Nanobody mutants against CowN

The target is the N(2)-fixation sustaining protein CowN from Betaproteobacteria.

Target sequence: MSTPPSPCCAAQPDRYVSFKGIDCDGNARRLMDILLRLRSEDPDEQTLLKLFKERRAATTGVRCDDLLLLASFVNPVRELFERHHDQEALDLLEQLEEQCF

Starting nanobody (VHH), numbered sequentially along the chain: EVQLLESGGGEVQPGGSLRLSCAASGFTISDSIVSWYRQAPGKQREWVSIIPVGLTLLYAESVKGRFTISRDNAKNTLYLQMSSLRAEDTAVYYCARPAEYYDGGNHKVGFEYWGQGTLVTVKP

Here is the predicted structure of the unmutated complex.
């Protein structure tokens, strides 16, 4: 089963998202951007952030893995945002869980 | 066809140890992100541990220092070594992997490959 290119790798604006409703890849990208701006002293959090940074930096892929990574690691990511008291991120993660996972 | 088969559960006294196995077929376990989950009676399923492809292991806070996830690529099998078991660890344990799919044109990710589970009972 082929996977279409992710919107996070497209040069075009996300205009189609505004007309059609749920954009799981776009919302995953927004949450990943929030996540990767965090600074952490906890080794497990550093390991998770390093994993995500390395996967996003891969330039040979046809798509970005943000949705897959967030869905796969949803529990560690939730615990991380809880420890950092980031309610905006937690709300977006809940939306992703309801709509995309 | 993708299949996951958990085994190794049983009854154990507090402080005891068990090793759970998750035998995979239909895919290569070393190429996948694979996780252990558990579900106690009347509770929601909760995450226990995850092993990313070629990366450091992660654990839920409640099991850190007591549980170790690992895999044997030659046997295509995931393991969960449990020690210092407590009554609160009583649950059915499942292994799972994520799967990508499209639903109504939306790119989604779910856990479509839950195994049958293996029961761990820690005596009070």
């Amino acid at each position: 089963m082929s996977t279409p290119p992710s919107p996070c790798c497209a040069a075009q604006p996300d205009r189609y998202v505004s007309f059609k409703g749920i954009d799981c890849d776009g919302n995953a990208r927004r949450l990943m951007d929030i996540l990767l701006r965090l600074r952490s002293e906890d080794p497990d959090e550093q390991t998770l952030l390093k994993l995500f940074k390395e996967r996003r930096a891969a330039t040979t892929g046809v798509r970005c893995d943000d949705l897959l990574l967030l869905a796969s690691f949803v529990n560690p990511v939730r615990e991380l945002f809880e420890r950092h008291h980031d309610q905006e991120a937690l709300d977006l993660l809940e939306q992703l869980e309801e709509q995309c996972f | 066809e993708v299949q996951l088969l958990e085994s190794g559960g049983g009854e154990v006294q507090p402080g005891g140890s068990l090793r759970l196995s998750c035998a995979a077929s239909g895919f290569t376990i070393s190429d996948s992100i694979v996780s252990w989950y558990r579900q106690a009676p009347g509770k929601q399923r909760e995450w226990v541990s995850i092993i990313p492809v070629g990366l450091t292991l992660l654990y839920a806070e409640s099991v850190k220092g007591r549980f170790t996830i690992s895999r044997d690529n030659a046997k295509n099998t995931l393991y969960l070594q449990m020690s210092s078991l407590r009554a609160e660890d009583t649950a059915v344990y499942y292994c799972a992997r994520p799967a990508e799919y499209y639903d109504g044109g939306n790119h989604k990710v779910g856990f479509e490959y839950w195994g049958q589970g293996t029961l761990v009972t820690v005596k009070p």

All structures and binding outcomes described here are computed rather than measured.

The binder is first altered by mutating isoleucine 50 to arginine, in CDR2, and its predicted grip on the target is greatly loosened. Ile50 rests against the target's Phe73, whereas the mutant cannot be placed on the target with any confidence. A long, charged side chain is probably a poor substitute for a compact hydrocarbon in this spot. The starting design remains the template, meaning the best design so far and the one from which the next mutant is made.

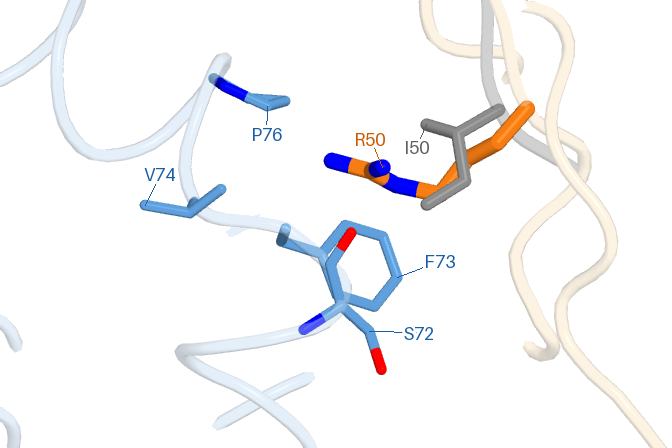
Isoleucine 50 (gray) to arginine (orange), with the mutant laid onto the earlier design's pose near target residues Ser72, Phe73 and Pro76 (blue). These views use one predicted model apiece and draw its polar contacts as dashes; only those that persist from model to model count as bonds in the text.

The binder bearing histidine 107 to arginine, in CDR3, is predicted to stick to the target better than the template. His107 hydrogen-bonds to the target's Asp25 and lies against its Leu67. Arginine keeps the leucine contact and forms salt bridges with both Asp25 and Asp65, so its reach and positive charge seem well matched to this acidic pair. Elsewhere in the loop, Tyr101 gains a backbone hydrogen bond and packing with target Phe101, Lys108 bonds to the backbone of target Gln99, and Glu100 leaves target Leu68. This mutant becomes the template.

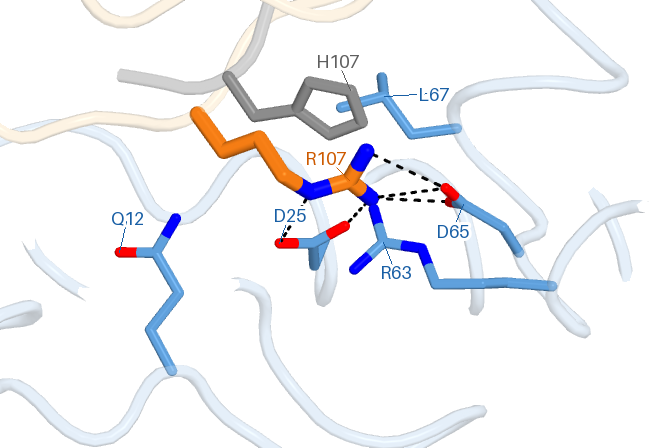
Histidine 107 to arginine, with target residues Asp25, Arg63, Asp65 and Leu67.

The predicted effect on affinity of glutamate 100 to serine, in CDR3, is detrimental. Although Glu100 pairs with the target's Arg63 in the starting design, it has no stable partner in the template, and serine finds none either. The binder shifts, however, and its Tyr101 loses hold of target Phe101 while its Lys108 loses the hydrogen bond to target Gln99. The glutamate may act indirectly, through its charge or the shape of the loop, and it stays.

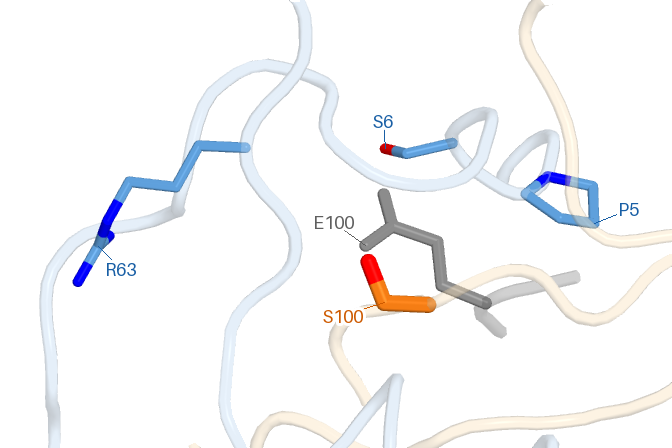
Glutamate 100 to serine, with target residues Pro5, Ser6 and Arg63.

Mutating arginine 107 to glutamine loosens the binder's modelled grip by a wide margin. In place of a complex with salt bridges to the target's Asp25 and Asp65, there is no reliable arrangement of the two proteins. Glutamine can donate hydrogen bonds, but it is shorter and neutral, which suggests that polarity alone is not enough for these two carboxylates. Arg107 is retained.

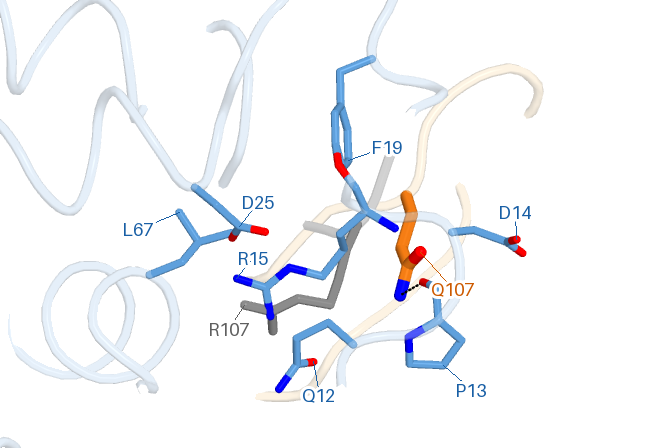
Arginine 107 to glutamine, with target residues including Asp14, Phe19, Asp25 and Leu67.

With glycine 110 changed to phenylalanine, in CDR3, the binder is expected to stick less well than the template. Gly110 only grazes the target's Phe101, and the new ring packs against it properly. At the same time, binder Tyr101 loses both its packing and its hydrogen bond there, and binder Lys108 no longer leans on target Gln99. The phenylalanine appears to displace more useful contacts than it adds, and it is not carried forward.

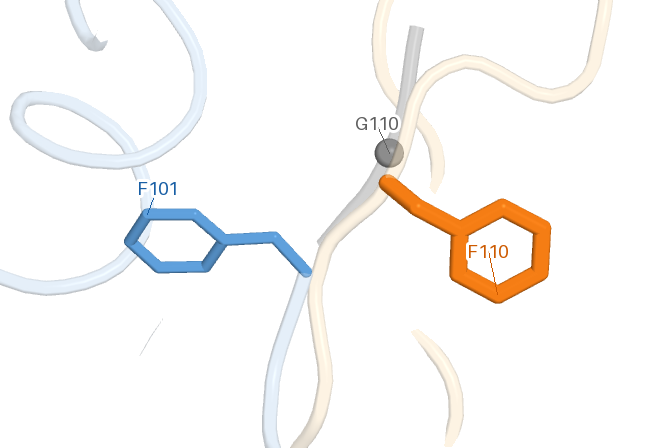
Glycine 110 to phenylalanine, with target residue Phe101.

Little effect on affinity is expected from lysine 108 to arginine, in CDR3. Lys108 hydrogen-bonds to the backbone of the target's Gln99 and runs alongside Gln99 and Cys100. Arginine keeps that bond and the Cys100 contact and adds a bond to the backbone of target Phe101, but the packing against Gln99 goes, as does that of binder Tyr101 against Phe101. Either long, basic side chain seems to serve, and the template keeps lysine.

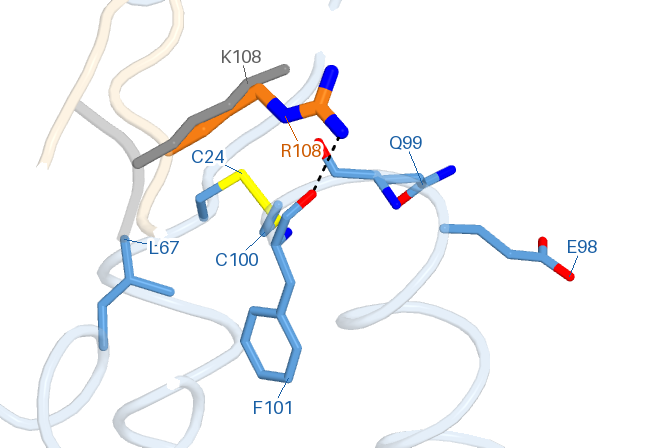
Lysine 108 to arginine, with target residues Glu98, Gln99, Cys100 and Phe101.

The binder is altered by valine 109 to methionine, in CDR3, and its predicted grip stays about as it was. Both residues sit against the target's Leu67, Leu68 and Ala71, and both make a main-chain hydrogen bond with the backbone of its Cys100. That bond needs no particular side chain, and the nonpolar helical patch apparently accepts the longer one without rewarding it. Val109 remains.

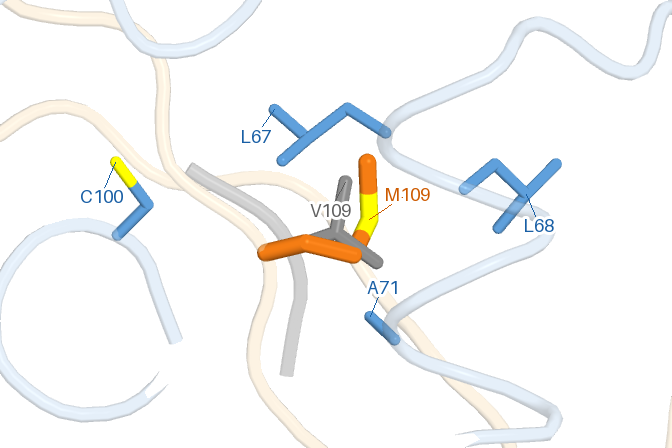
Valine 109 to methionine, with target residues Leu67, Leu68, Ala71 and Cys100.

The mutant bearing lysine 108 to isoleucine is predicted to bind more weakly than the template. Isoleucine touches the target's Cys100 and Phe101, but its side chain cannot make lysine's hydrogen bond to the Gln99 backbone. Binder Tyr101 also comes away from Phe101, while binder Thr56 gains a contact with target Leu51. Since arginine is tolerated here, the position probably needs a long, positively charged hydrogen-bond donor. The mutation is dropped.

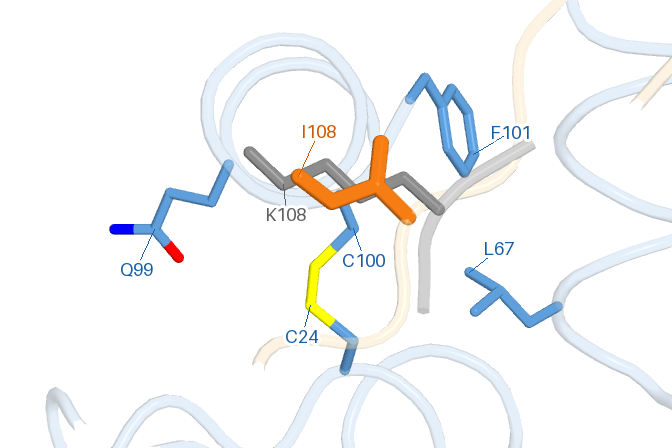
Lysine 108 to isoleucine, with target residues Gln99, Cys100 and Phe101.

The computed effect on affinity of proline 98 to tyrosine, near the start of CDR3, is strongly detrimental. Pro98 sits against the target's Leu68, while the mutant gives no trustworthy complex from which to read contacts. Proline is small and restrains the backbone, so a large aromatic residue may crowd the target helix or change the course of the loop. The template is unchanged.

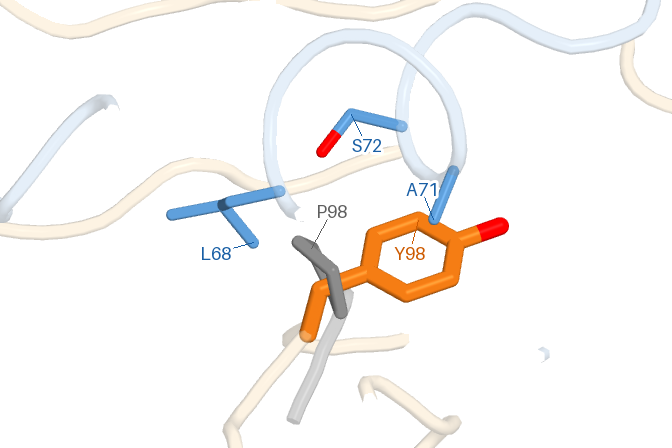
Proline 98 to tyrosine, with target residues Leu68, Ala71 and Ser72.

Changing tyrosine 101 to lysine, in CDR3, leaves the binder's expected grip roughly the same. The tyrosine lies against the target's Phe101 and hydrogen-bonds to its backbone, whereas lysine only brushes it. The contacts do not explain why this loss costs so little, though Phe101 ends the target chain and a positive charge may be welcome near its terminal carboxylate. Tyr101 stays in the template.

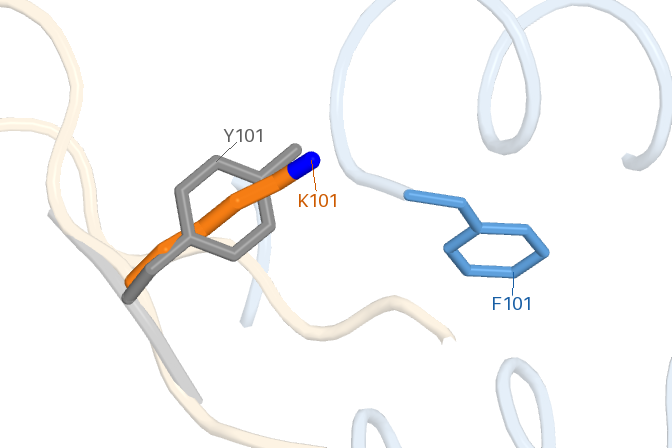
Binder tyrosine 101 to lysine, with the target's Phe101.

The binder carrying isoleucine 50 to tryptophan is modelled as sticking worse than the template. Tryptophan meets the target's Phe73 just as isoleucine does and gains no other partner, while binder Tyr101 loses its packing against target Phe101. Hydrophobic character alone seems insufficient at position 50, where the bulky indole may disturb how the binder seats. Isoleucine is kept.

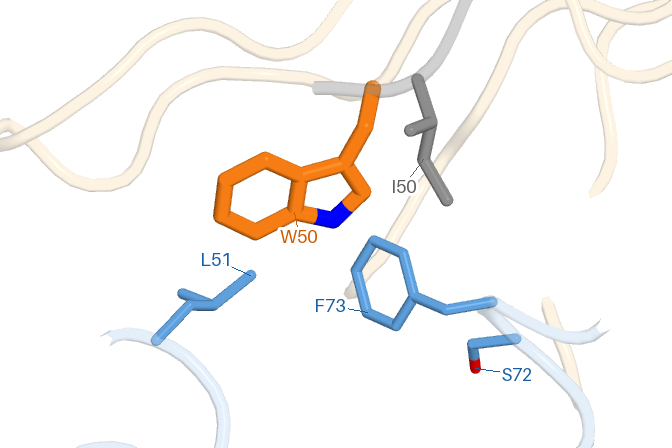
Isoleucine 50 to tryptophan, with target residues Leu51, Ser72 and Phe73.

For tyrosine 101 to leucine, the predicted effect on affinity is harmful. Leucine keeps neither the hydrogen bond nor the packing with target Phe101 and makes no lasting contact of its own. Binder Lys108 also lets go of target Gln99, a loss not seen with lysine at position 101. A long side chain with a polar tip, which tyrosine and lysine share, may help keep this part of CDR3 in place. Leucine is not adopted.

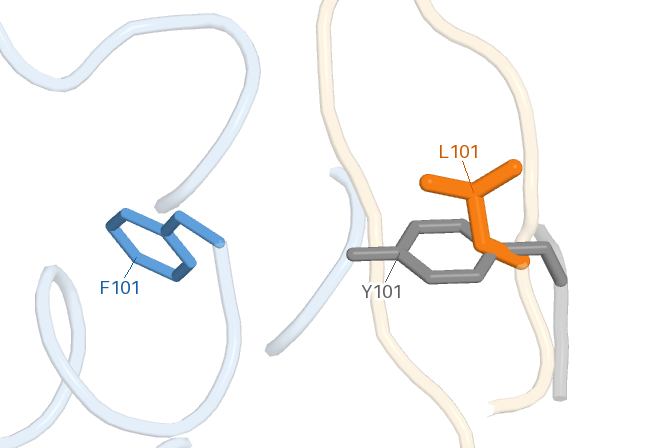
Binder tyrosine 101 to leucine, with the target's Phe101.

The binder is altered by asparagine 106 to arginine, in CDR3, which leaves its computed grip much as it was. Asn106 only skims the target's Gly21 and Ile22, while arginine settles against Ile22 and Cys24. Binder Pro98 gains a contact with target Ser72, and binder Lys108 loses its packing against target Gln99. The added contacts may be too weak to offset that loss and the cost of ordering a flexible side chain. The template keeps Asn106.

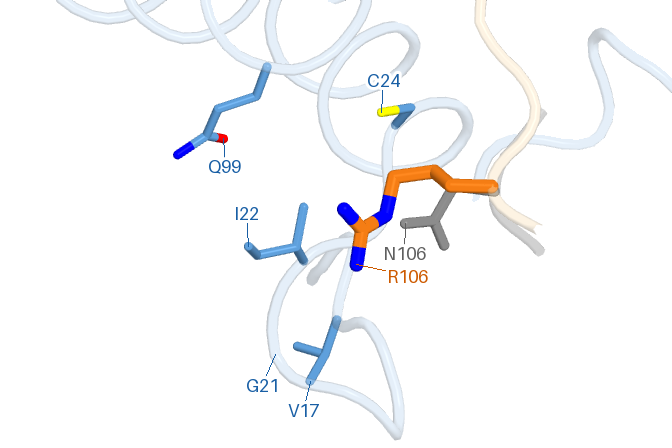
Asparagine 106 to arginine, with target residues Gly21, Ile22 and Cys24.

The binder bearing proline 52 to aspartate, in CDR2, is predicted to hold the target more firmly than the template. Pro52 touches the target's Leu51 and Phe73, and aspartate keeps only Leu51. Around it, binder Trp47 gains a contact with target Glu79, Ile50 reaches target Pro76, and Thr56 moves from target Thr47 to Leu51. Removing the proline may let CDR2 settle differently, and a negative charge plausibly suits the nearby target Arg55. This mutant, with Asp52 and Arg107, becomes the template.

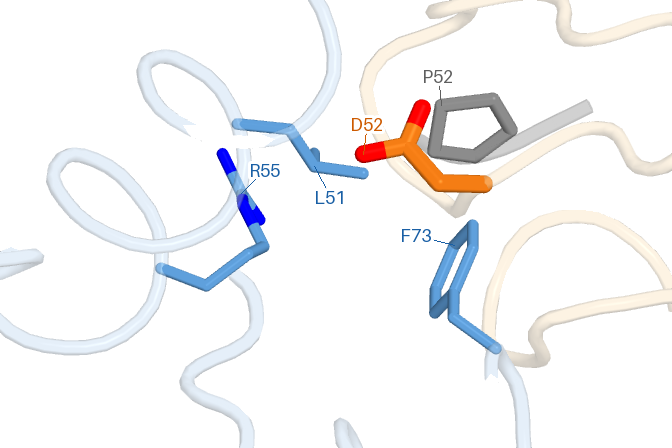
Proline 52 to aspartate, with target residues Leu51, Arg55 and Phe73.

The expected effect on affinity of leucine 57 to threonine, in CDR2, is beneficial. Neither residue makes a persistent contact with the target. Binder Ile50 trades target Pro76 for Ser72, and binder Trp47 gives up target Glu79, but these small shifts do not clearly account for the gain. Threonine is more polar and favors extended backbone, so it may support the stretch that presents the binder's Thr56 and Leu58. Thr57 joins Asp52 and Arg107 in the template.

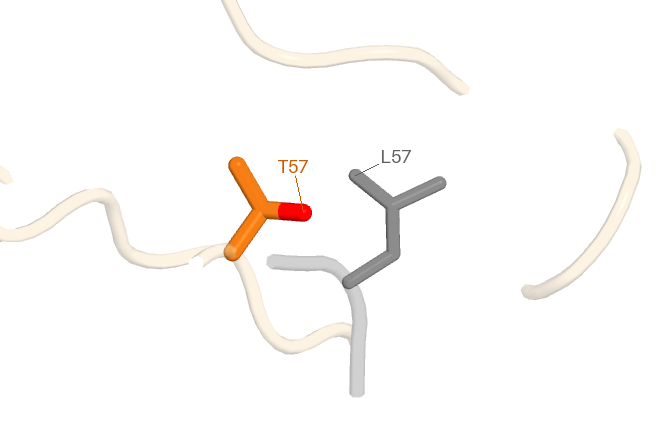
Leucine 57 to threonine, with no target residue near enough to be drawn.

Mutating glutamate 100 to aspartate keeps the binder's predicted grip about where it was. Neither acid has a regular partner on the target, and the other contacts are undisturbed. Set beside the serine mutant, this suggests that negative charge matters more here than side-chain length. Glu100 is retained.

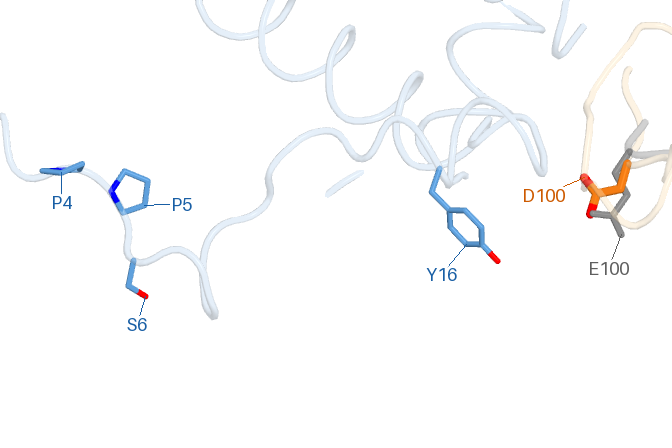
Glutamate 100 to aspartate, with target residues Pro4, Pro5, Ser6 and Tyr16.

With isoleucine 50 changed to tyrosine, the binder is predicted to stick far worse than the template. Tyrosine keeps isoleucine's contacts with the target's Ser72 and Phe73, adds Pro76 and hydrogen-bonds to Asn75, and binder Trp47 gains a hydrogen bond and packing with target Glu79. However, binder Leu58 loses target Leu48, and binder Glu61 comes close to the like-charged target Asp44. As with arginine and tryptophan, the likely problem is size, here apparently forcing a poorer fit despite the added contacts. Ile50 stays.

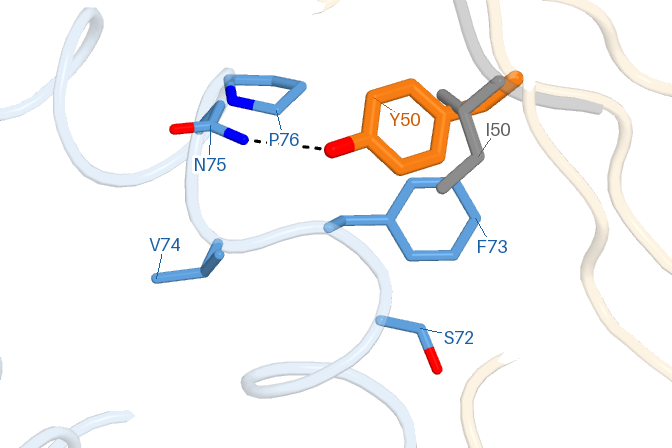
Isoleucine 50 to tyrosine, with target residues Ser72, Phe73, Asn75 and Pro76.

Proline 98 to tyrosine, now made on the template with Asp52 and Thr57, is strongly detrimental to predicted affinity. The tyrosine lies against the target's Ala71 and Ser72 instead of Leu68. Binder Phe111 loses target Ser72, Tyr101 loses target Phe101, and Glu61 approaches the negative charge of target Asp44, although Arg107 picks up a contact with target Leu67. A similar outcome on two templates suggests that the ring itself fits poorly at the base of CDR3. Proline is kept.

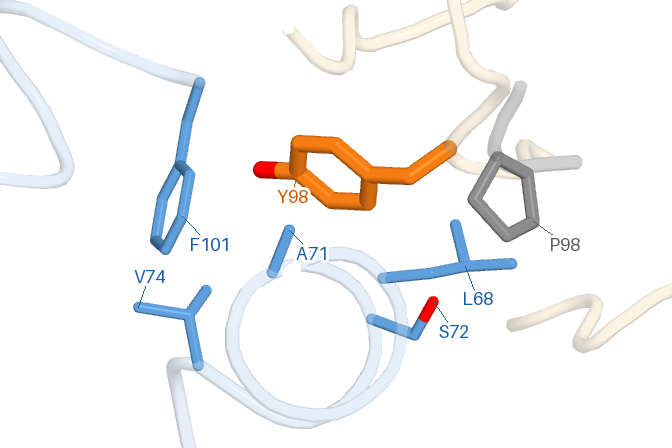
Proline 98 to tyrosine, with target residues Leu68, Ala71, Ser72 and Phe101.

The binder is altered by arginine 107 to isoleucine, and its modelled grip is severely loosened. The salt bridges to the target's Asp25 and Asp65 disappear, and isoleucine finds no stable contact in their place. Binder Lys108 also loses its bond to the backbone of target Gln99, while coming to rest against Phe101. Together with histidine and glutamine, this points to a need for both length and positive charge at position 107. The mutation is discarded.

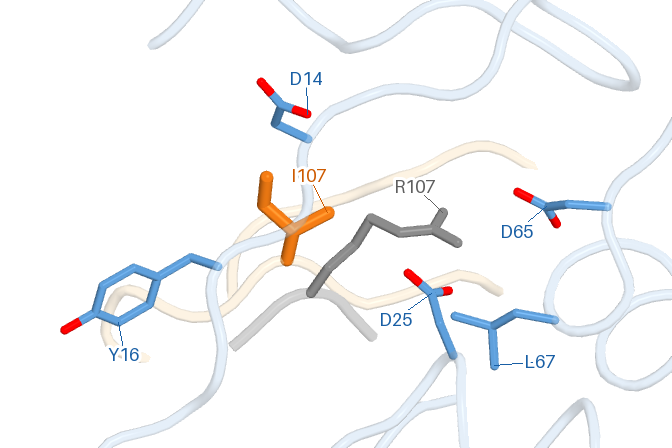
Arginine 107 to isoleucine, with target residues Asp25, Asp65 and Leu67.

The best design overall combines proline 52 to aspartate, leucine 57 to threonine and histidine 107 to arginine. It is predicted to bind far better than the starting nanobody, and its interface is modelled with confidence. In this complex, binder Asp52 forms a salt bridge with the target's Arg55.

Its sequence is: EVQLLESGGGEVQPGGSLRLSCAASGFTISDSIVSWYRQAPGKQREWVSIIDVGLTTLYAESVKGRFTISRDNAKNTLYLQMSSLRAEDTAVYYCARPAEYYDGGNRKVGFEYWGQGTLVTVKP

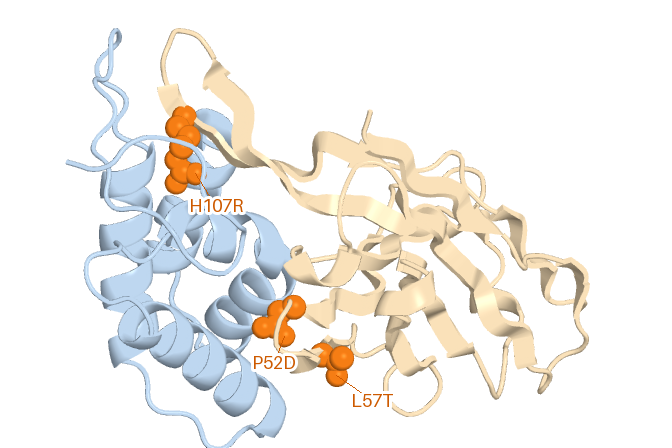
The whole final complex, with the target in pale blue, the binder in pale orange and the side chains that differ from the start as orange spheres.

The predictions favor a binder that covers CowN's helical surface with well-fitting nonpolar side chains and matches the charges around it. Binder Ile33, Ile50 and Leu58 gather around target Phe73, Trp47 lies against target Asn75 and Pro76, and Phe111 meets target Ser72. Pro98 and Val109 cover target Leu68, with methionine tolerated at 109. The charge pairs join binder Arg107 to target Asp25 and Asp65, Asp52 to target Arg55, and Lys64 to target Asp44. Positions 33, 47, 58, 64 and 111 are not mutated here, so their roles rest on the modelled contacts alone.

At the target's C-terminal end, the predictions favor long binder side chains with polar tips: lysine or arginine at 108, and tyrosine or lysine at 101. They also prefer an acid at binder position 100 and threonine at 57, although neither holds the target directly in the best design. They argue against large residues at 50, tyrosine at 98, phenylalanine at 110, neutral replacements for Arg107, and purely aliphatic side chains at 101 or 108. Extra contacts are not enough in themselves, particularly when a bulky side chain gains them at the expense of those its neighbors already make.